Antibody mutations at the helical face of a Bermanella HPt domain

A histidine sat amid the helices of the site on this target, an HPt domain-containing protein from Bermanella. The binder was an antibody Fv, numbered sequentially along each chain. All structures and binding effects here were computed rather than measured.

Target sequence: MSDWPSQLPGLDINQALTQLGGKKNLYLRLMGMFMDGHAQDAEHIRAAANNQDWTSVYEINHALKGVTGNIAATDLYQLCVALDAKLKQENHDVAEELDQMPGAMAQLLESVETVKNLPAE

Starting design: VH: EVQLVESGGGLVQPGGSLRLSCAASGFTFESYYAHWVRQAPGKGLEWVASINLLLETTYYADSVKGRFTISADTSKNTAYLQMNSLRAEDTAVYYCARDSGKYDPFEPGPMDYWGQGTLVTVSS VL: DIQMTQSPSSLSASVGDRVTITCRASQDIYNRLAWYQQKPGKAPKLLIYSATTLQSGVPSRFSGSRSGTDFTLTISSLQPEDFATYYCQQLWFDDTPSTFGQGTKVEIK

Each candidate was built on the baseline, the best design up to that point, and compared with it.

The first candidate combined heavy-chain Glu30Asp and Leu55Phe with light-chain Tyr30Phe, and was predicted to bind far worse. The original residues had formed a salt bridge with target Arg29 and packed against target Leu30 and Tyr58, respectively. No reliable pose emerged to show which change mattered.

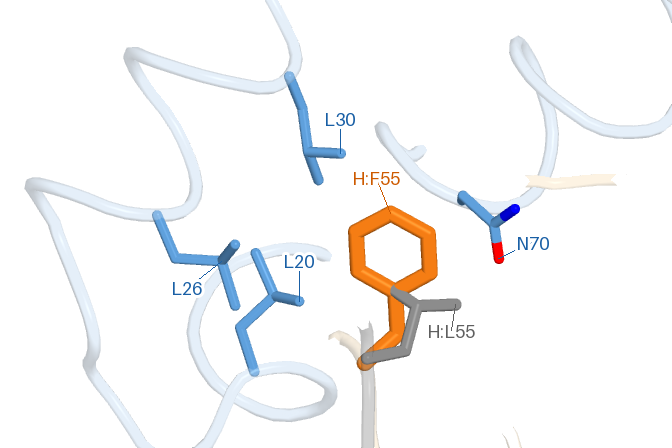
Heavy-chain Leu55Phe near target Leu20, Leu26, Leu30 and Asn70, with the old side chain gray, the new one orange and target residues blue. Only one of the repeated predictions is pictured each time, with dashes for its possible hydrogen bonds; the text counts only contacts that most of the models share.

For heavy-chain Leu54Ile, Pro105His and Phe106Tyr with light-chain Tyr30Asn, the computed verdict was a severely impaired binder. Heavy-chain Leu54 in CDR-H2 had lain against target Leu26, Arg29, Leu30 and Met33. In CDR-H3, Pro105 had met target Met33, and Phe106 had covered target Leu30, Gly66, Val67 and Asn70. Added polarity may have suited this largely hydrophobic patch poorly, though the pose was uncertain.

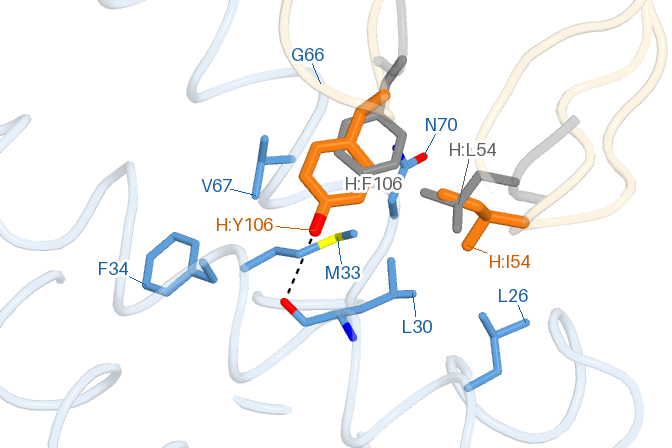
Heavy-chain Phe106Tyr and Leu54Ile among target Leu26, Leu30, Met33, Val67 and Asn70.

With heavy-chain Glu30Asp alone, predicted engagement persisted essentially unchanged. The shorter CDR-H1 acid only grazed target Arg29, and heavy-chain Leu55 slipped off target Leu30. The salt bridge therefore seemed dispensable, and this mutation alone could not explain the first candidate.

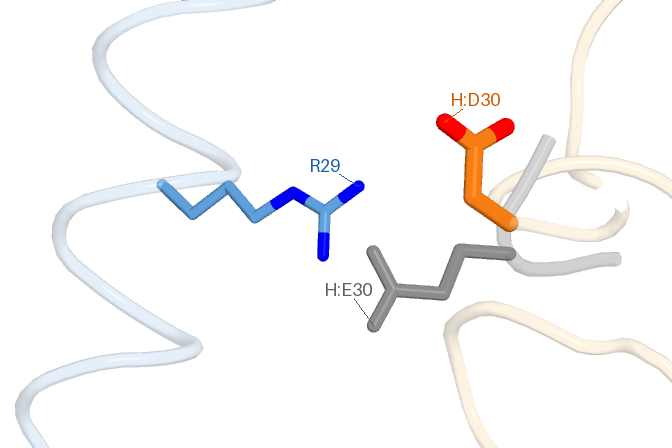
Heavy-chain Glu30Asp beside target Arg29.

Under heavy-chain Leu54Val and Leu55Lys with light-chain Arg32His and Phe93Gln, predicted affinity fell steeply. The antibody adopted a different pose, with Val54 just brushing target Gln19 and Lys55 making no lasting contact. Light-chain His32 traded the salt bridge to target Glu59 for contacts with target Tyr58 and His62, while position 93 remained unengaged. Losing both leucines' packing was a plausible cause.

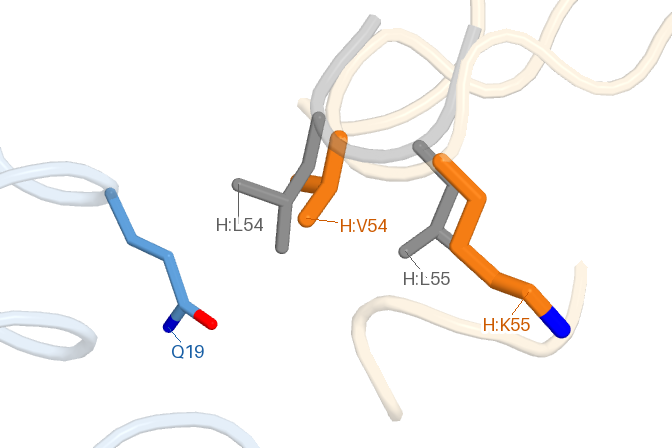
Heavy-chain Leu54Val and Leu55Lys with target Gln19, the old binder superimposed on the new pose.

Heavy-chain Tyr103Glu and Phe106Asn with light-chain Asp94Ala seemed to strongly disfavor complex formation in the model. They put an acid near target Glu59, removed the ring from the hydrophobic patch, and deleted the charge that had paired with target Lys65 and Lys88. Any of these could have hurt, and no dependable pose separated them.

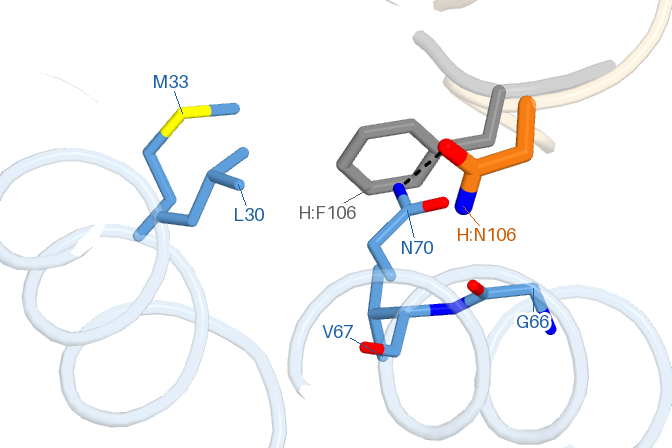
Heavy-chain Phe106Asn near target Leu30, Met33, Gly66, Val67 and Asn70.

Modeled next were heavy-chain Leu54Ser and Asp104Leu with light-chain Arg32Asp and Phe93Met, which appeared to impair binding greatly. Serine offered little to replace the leucine's packing, and light-chain Asp32 reversed the charge that had faced target Glu59. Heavy-chain Asp104 had rested on target Ala63. The new arrangement was unresolved.

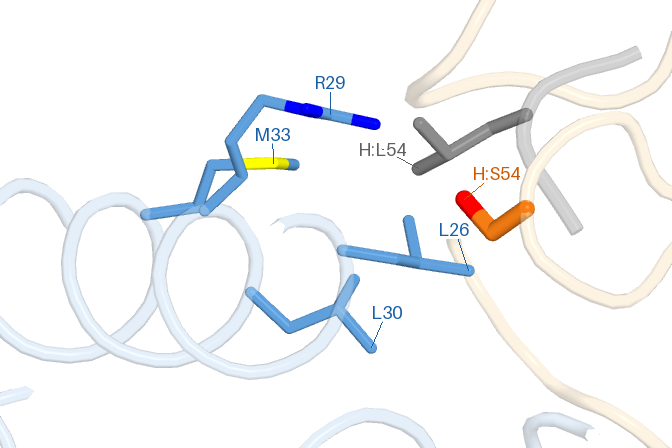
Heavy-chain Leu54Ser near target Leu26, Arg29, Leu30 and Met33.

The heavy-chain Thr57Lys variant was predicted to bind about as well as the baseline, and was not kept. The CDR-H2 threonine had no stable contact and the lysine merely skimmed target Gln19 and Asn70, suggesting a peripheral position.

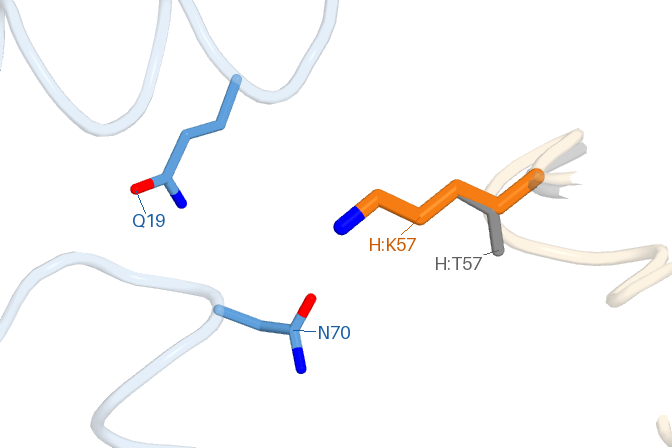
Heavy-chain Thr57Lys with target Gln19 and Asn70.

For heavy-chain Leu54Gln, the computed verdict was a badly impaired binder. This single mutation left no trustworthy pose. A polar amide was probably a poor substitute for leucine against target Leu26, Leu30 and Met33.

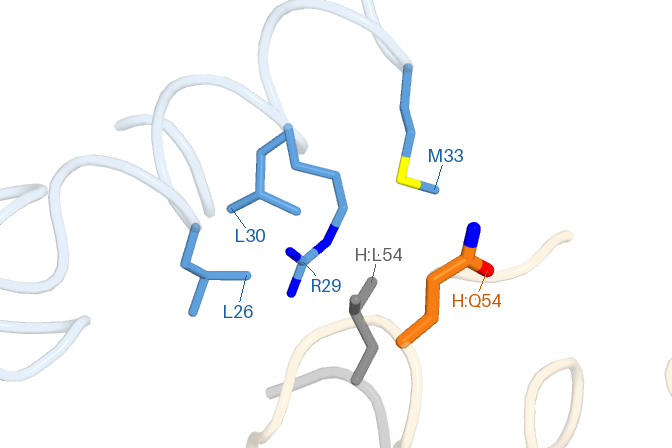
Heavy-chain Leu54Gln near target Leu26, Arg29, Leu30 and Met33.

With heavy-chain Phe106Tyr and Glu107Val plus light-chain Tyr30Gly and Asn31Lys, predicted engagement waned sharply. Valine could not reproduce the glutamate's hydrogen bond to target His62, and glycine left no side chain for target Tyr58. Light-chain Asn31 had only grazed target Glu59. The pose was unreliable, and the added hydroxyl at heavy-chain 106 again went untested alone.

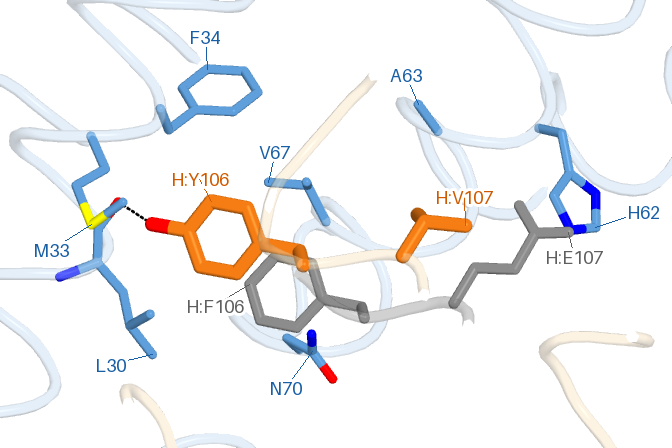
Heavy-chain Phe106Tyr and Glu107Val near target Leu30, Met33, His62, Ala63 and Val67.

Under heavy-chain Leu54Met and Leu55Gln with light-chain Tyr30Leu, predicted affinity dropped a long way. Methionine kept position 54 hydrophobic, but glutamine made the neighbor of target Leu30 polar, and target Tyr58 lost its aromatic partner. Without a settled pose, the cause stayed open.

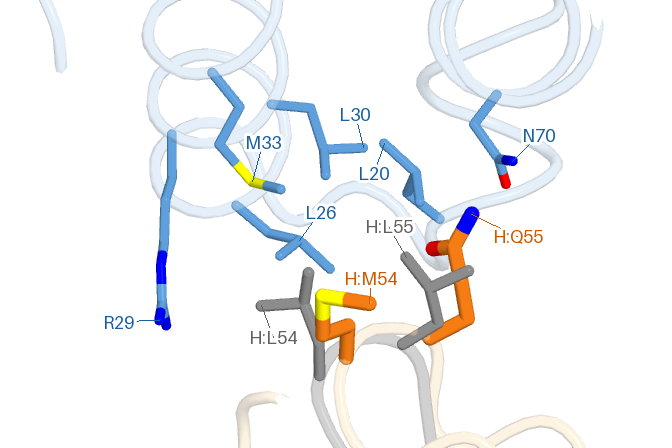
Heavy-chain Leu54Met and Leu55Gln near target Leu26, Arg29, Leu30 and Met33, the variant superimposed on the earlier pose.

Light-chain Phe93Met seemed to favor complex formation in the model, and became the baseline. The CDR-L3 phenylalanine had made no lasting contact, whereas methionine packed against target Lys88, perhaps by flexing along its aliphatic stem. Light-chain Asp28 and Tyr30 also reached that lysine, and heavy-chain Phe106 gained target Met33.

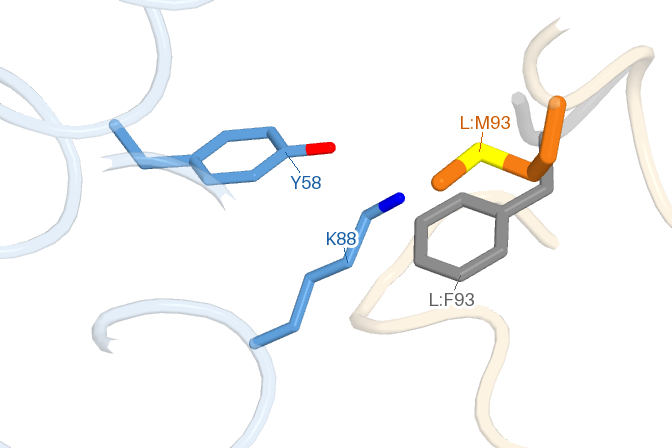
Light-chain Phe93Met with target Tyr58 and Lys88.

Modeled next were heavy-chain Glu107Thr and light-chain Tyr30Asn, Arg32Pro and Asp94Lys, which appeared to weaken binding drastically. They replaced partners of target His62, Tyr58 and Glu59, and put a positive charge where an acid had paired with target Lys65 and Lys88. Repulsion was plausible, but no convincing pose confirmed it.

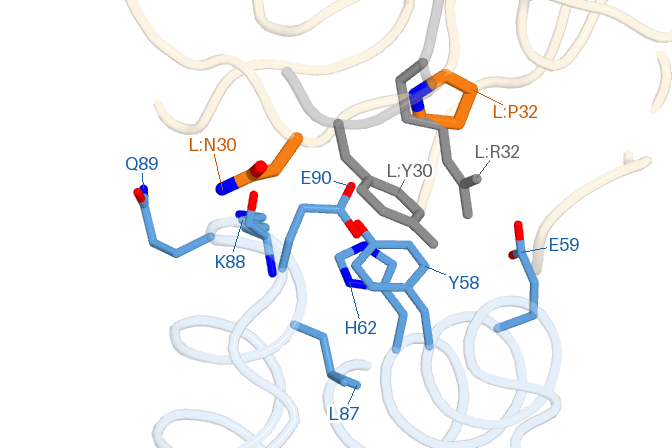
Light-chain Tyr30Asn and Arg32Pro near target Tyr58, Glu59, His62 and Lys88, the variant superimposed on the earlier pose.

The candidate with heavy-chain Phe29Leu, Asn52Ser and Asp104Gly and the light-chain reversion Met93Phe was predicted to bind better, and all four were carried forward. Heavy-chain 29 and 52 made no steady contact before or after, and Gly104 gave up target Ala63. The restored phenylalanine now packed against target Lys88, and heavy-chain Ser31 hydrogen-bonded to target Arg29, although the neighboring contacts gained with methionine disappeared. Contacts did not clearly explain the gain; altered loop shape was one possibility.

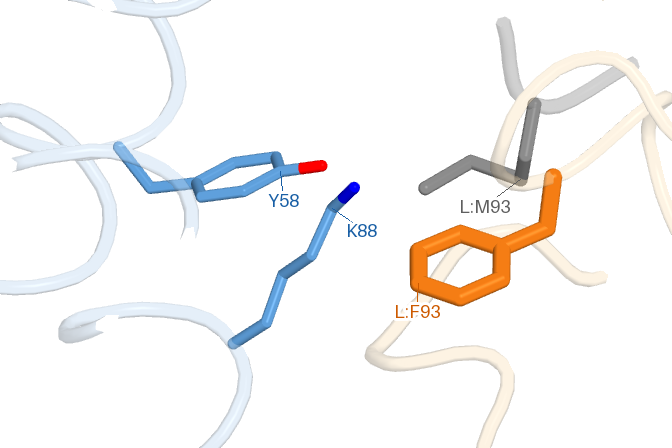
Light-chain Met93Phe with target Tyr58 and Lys88.

For heavy-chain Ser31Pro, Leu55His and Glu56Leu, the computed verdict was a heavily impaired binder. Proline lost the hydrogen bond to target Arg29, and Leu56 lost the salt bridge to target Lys23. His55 exchanged packing on target Leu30 for a hydrogen bond to target Asn70, while heavy-chain Leu54 left target Arg29 and Met33. The new bond apparently could not offset these losses.

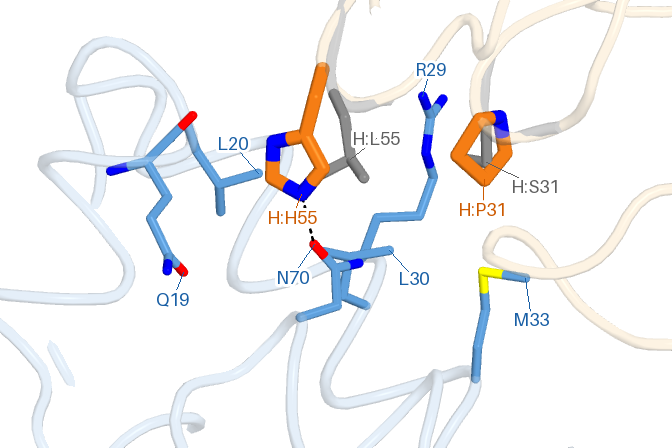
Heavy-chain Leu55His and Ser31Pro near target Arg29, Leu30, Met33 and Asn70, the old binder superimposed on the new pose.

With light-chain Phe93Lys, predicted engagement diminished greatly. The packing against target Lys88 vanished and nothing replaced it. Like charges probably repelled where uncharged phenylalanine and methionine had each been able to lie.

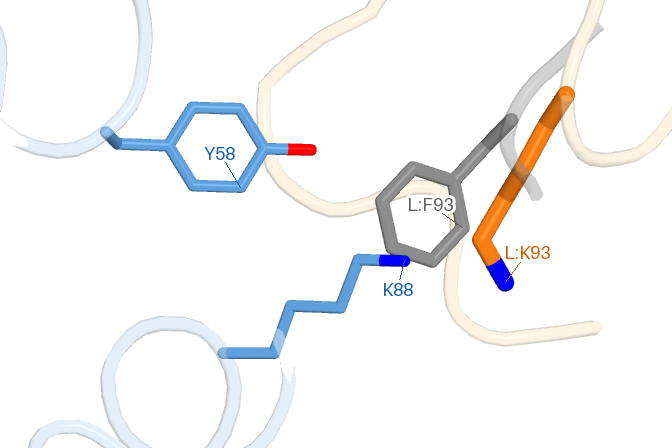
Light-chain Phe93Lys with target Tyr58 and Lys88.

Under heavy-chain Leu55Val with light-chain Phe93Tyr and Asp94Ile, predicted affinity went far down. Valine shortened the side chain facing target Leu30, tyrosine added a hydroxyl near target Lys88, and isoleucine removed the salt bridge to that lysine. The complex was too uncertain to apportion the loss.

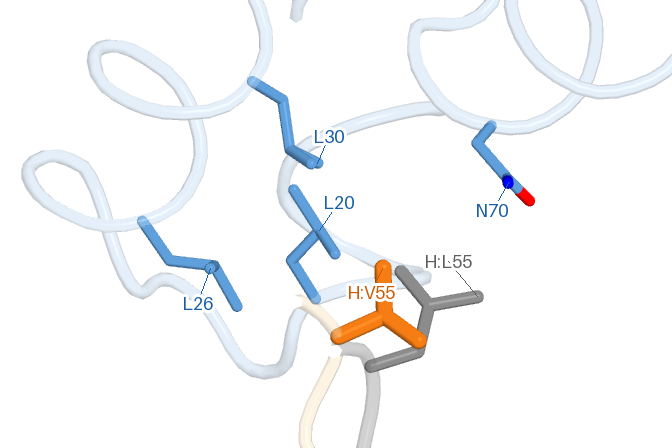
Heavy-chain Leu55Val near target Leu20, Leu26, Leu30 and Asn70.

Heavy-chain Glu107Tyr and Asp112Ala with light-chain Ser98Thr seemed to favor complex formation in the model, and were kept. Tyrosine gave up the hydrogen bond to target His62 but packed across target His62, Lys65 and Gly66, where the glycine presumably left room for a ring. The other two positions made no steady contact, yet could have contributed indirectly. Heavy-chain Glu30 regained its salt bridge to target Arg29 as Ser31 lost its bond, and heavy-chain Lys102 met target Glu59. Heavy-chain Leu54 shifted from target Leu30 and Met33 toward Leu26.

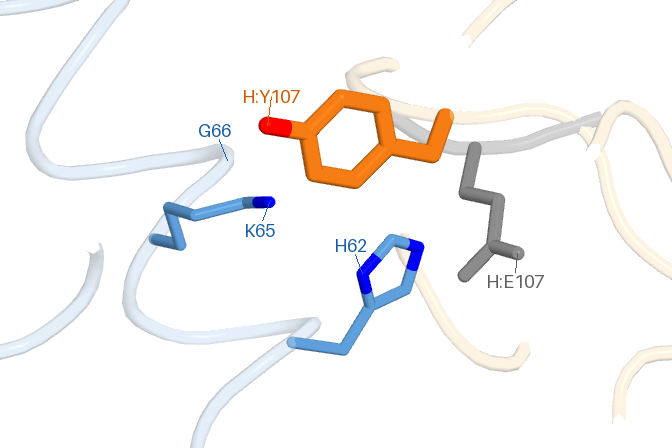
Heavy-chain Glu107Tyr with target His62, Lys65 and Gly66.

This last candidate was the best overall, with a confidently modeled interface and far better predicted binding than the start. It carried heavy-chain Phe29Leu, Asn52Ser, Asp104Gly, Glu107Tyr and Asp112Ala, and light-chain Ser98Thr.

Final design: VH: EVQLVESGGGLVQPGGSLRLSCAASGFTLESYYAHWVRQAPGKGLEWVASISLLLETTYYADSVKGRFTISADTSKNTAYLQMNSLRAEDTAVYYCARDSGKYGPFYPGPMAYWGQGTLVTVSS VL: DIQMTQSPSSLSASVGDRVTITCRASQDIYNRLAWYQQKPGKAPKLLIYSATTLQSGVPSRFSGSRSGTDFTLTISSLQPEDFATYYCQQLWFDDTPTTFGQGTKVEIK

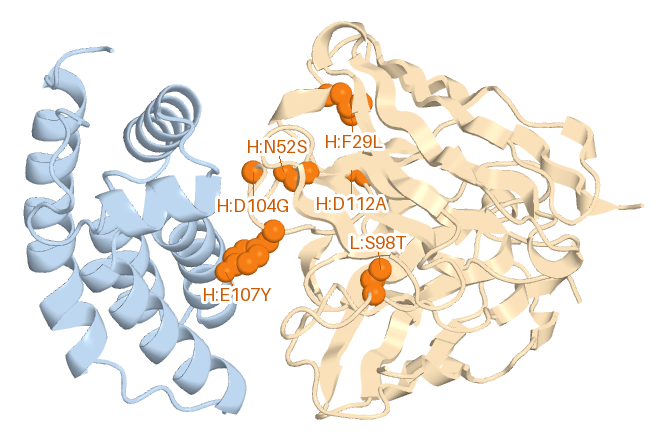
The final complex, with the target pale blue, the binder pale orange and side chains differing from the start as orange spheres.

The predictions favored hydrophobic cover for target Leu26, Leu30, Met33 and Val67, supplied by heavy-chain Leu54, Leu55, Pro105 and Phe106. They also favored rings around target His62: heavy-chain Tyr107, and Tyr103, which hydrogen-bonded to target Glu59. Light-chain Tyr30, Asn31 and Arg32 packed against target Tyr58. Target Lys88 suited an uncharged, hydrophobic side chain at light-chain 93 beside the acidic Asp94. At the edges, light-chain Arg66 paired with target Glu90, and heavy-chain Glu30 with target Arg29, though that bridge appeared optional.

The clearest things to avoid were glutamine at heavy-chain 54 and lysine at light-chain 93, each tested alone. Every candidate that replaced heavy-chain Leu55 or Phe106, or light-chain Tyr30, Arg32 or Asp94, was also predicted to bind far worse, but always alongside other mutations, so the case for keeping each of them was weaker.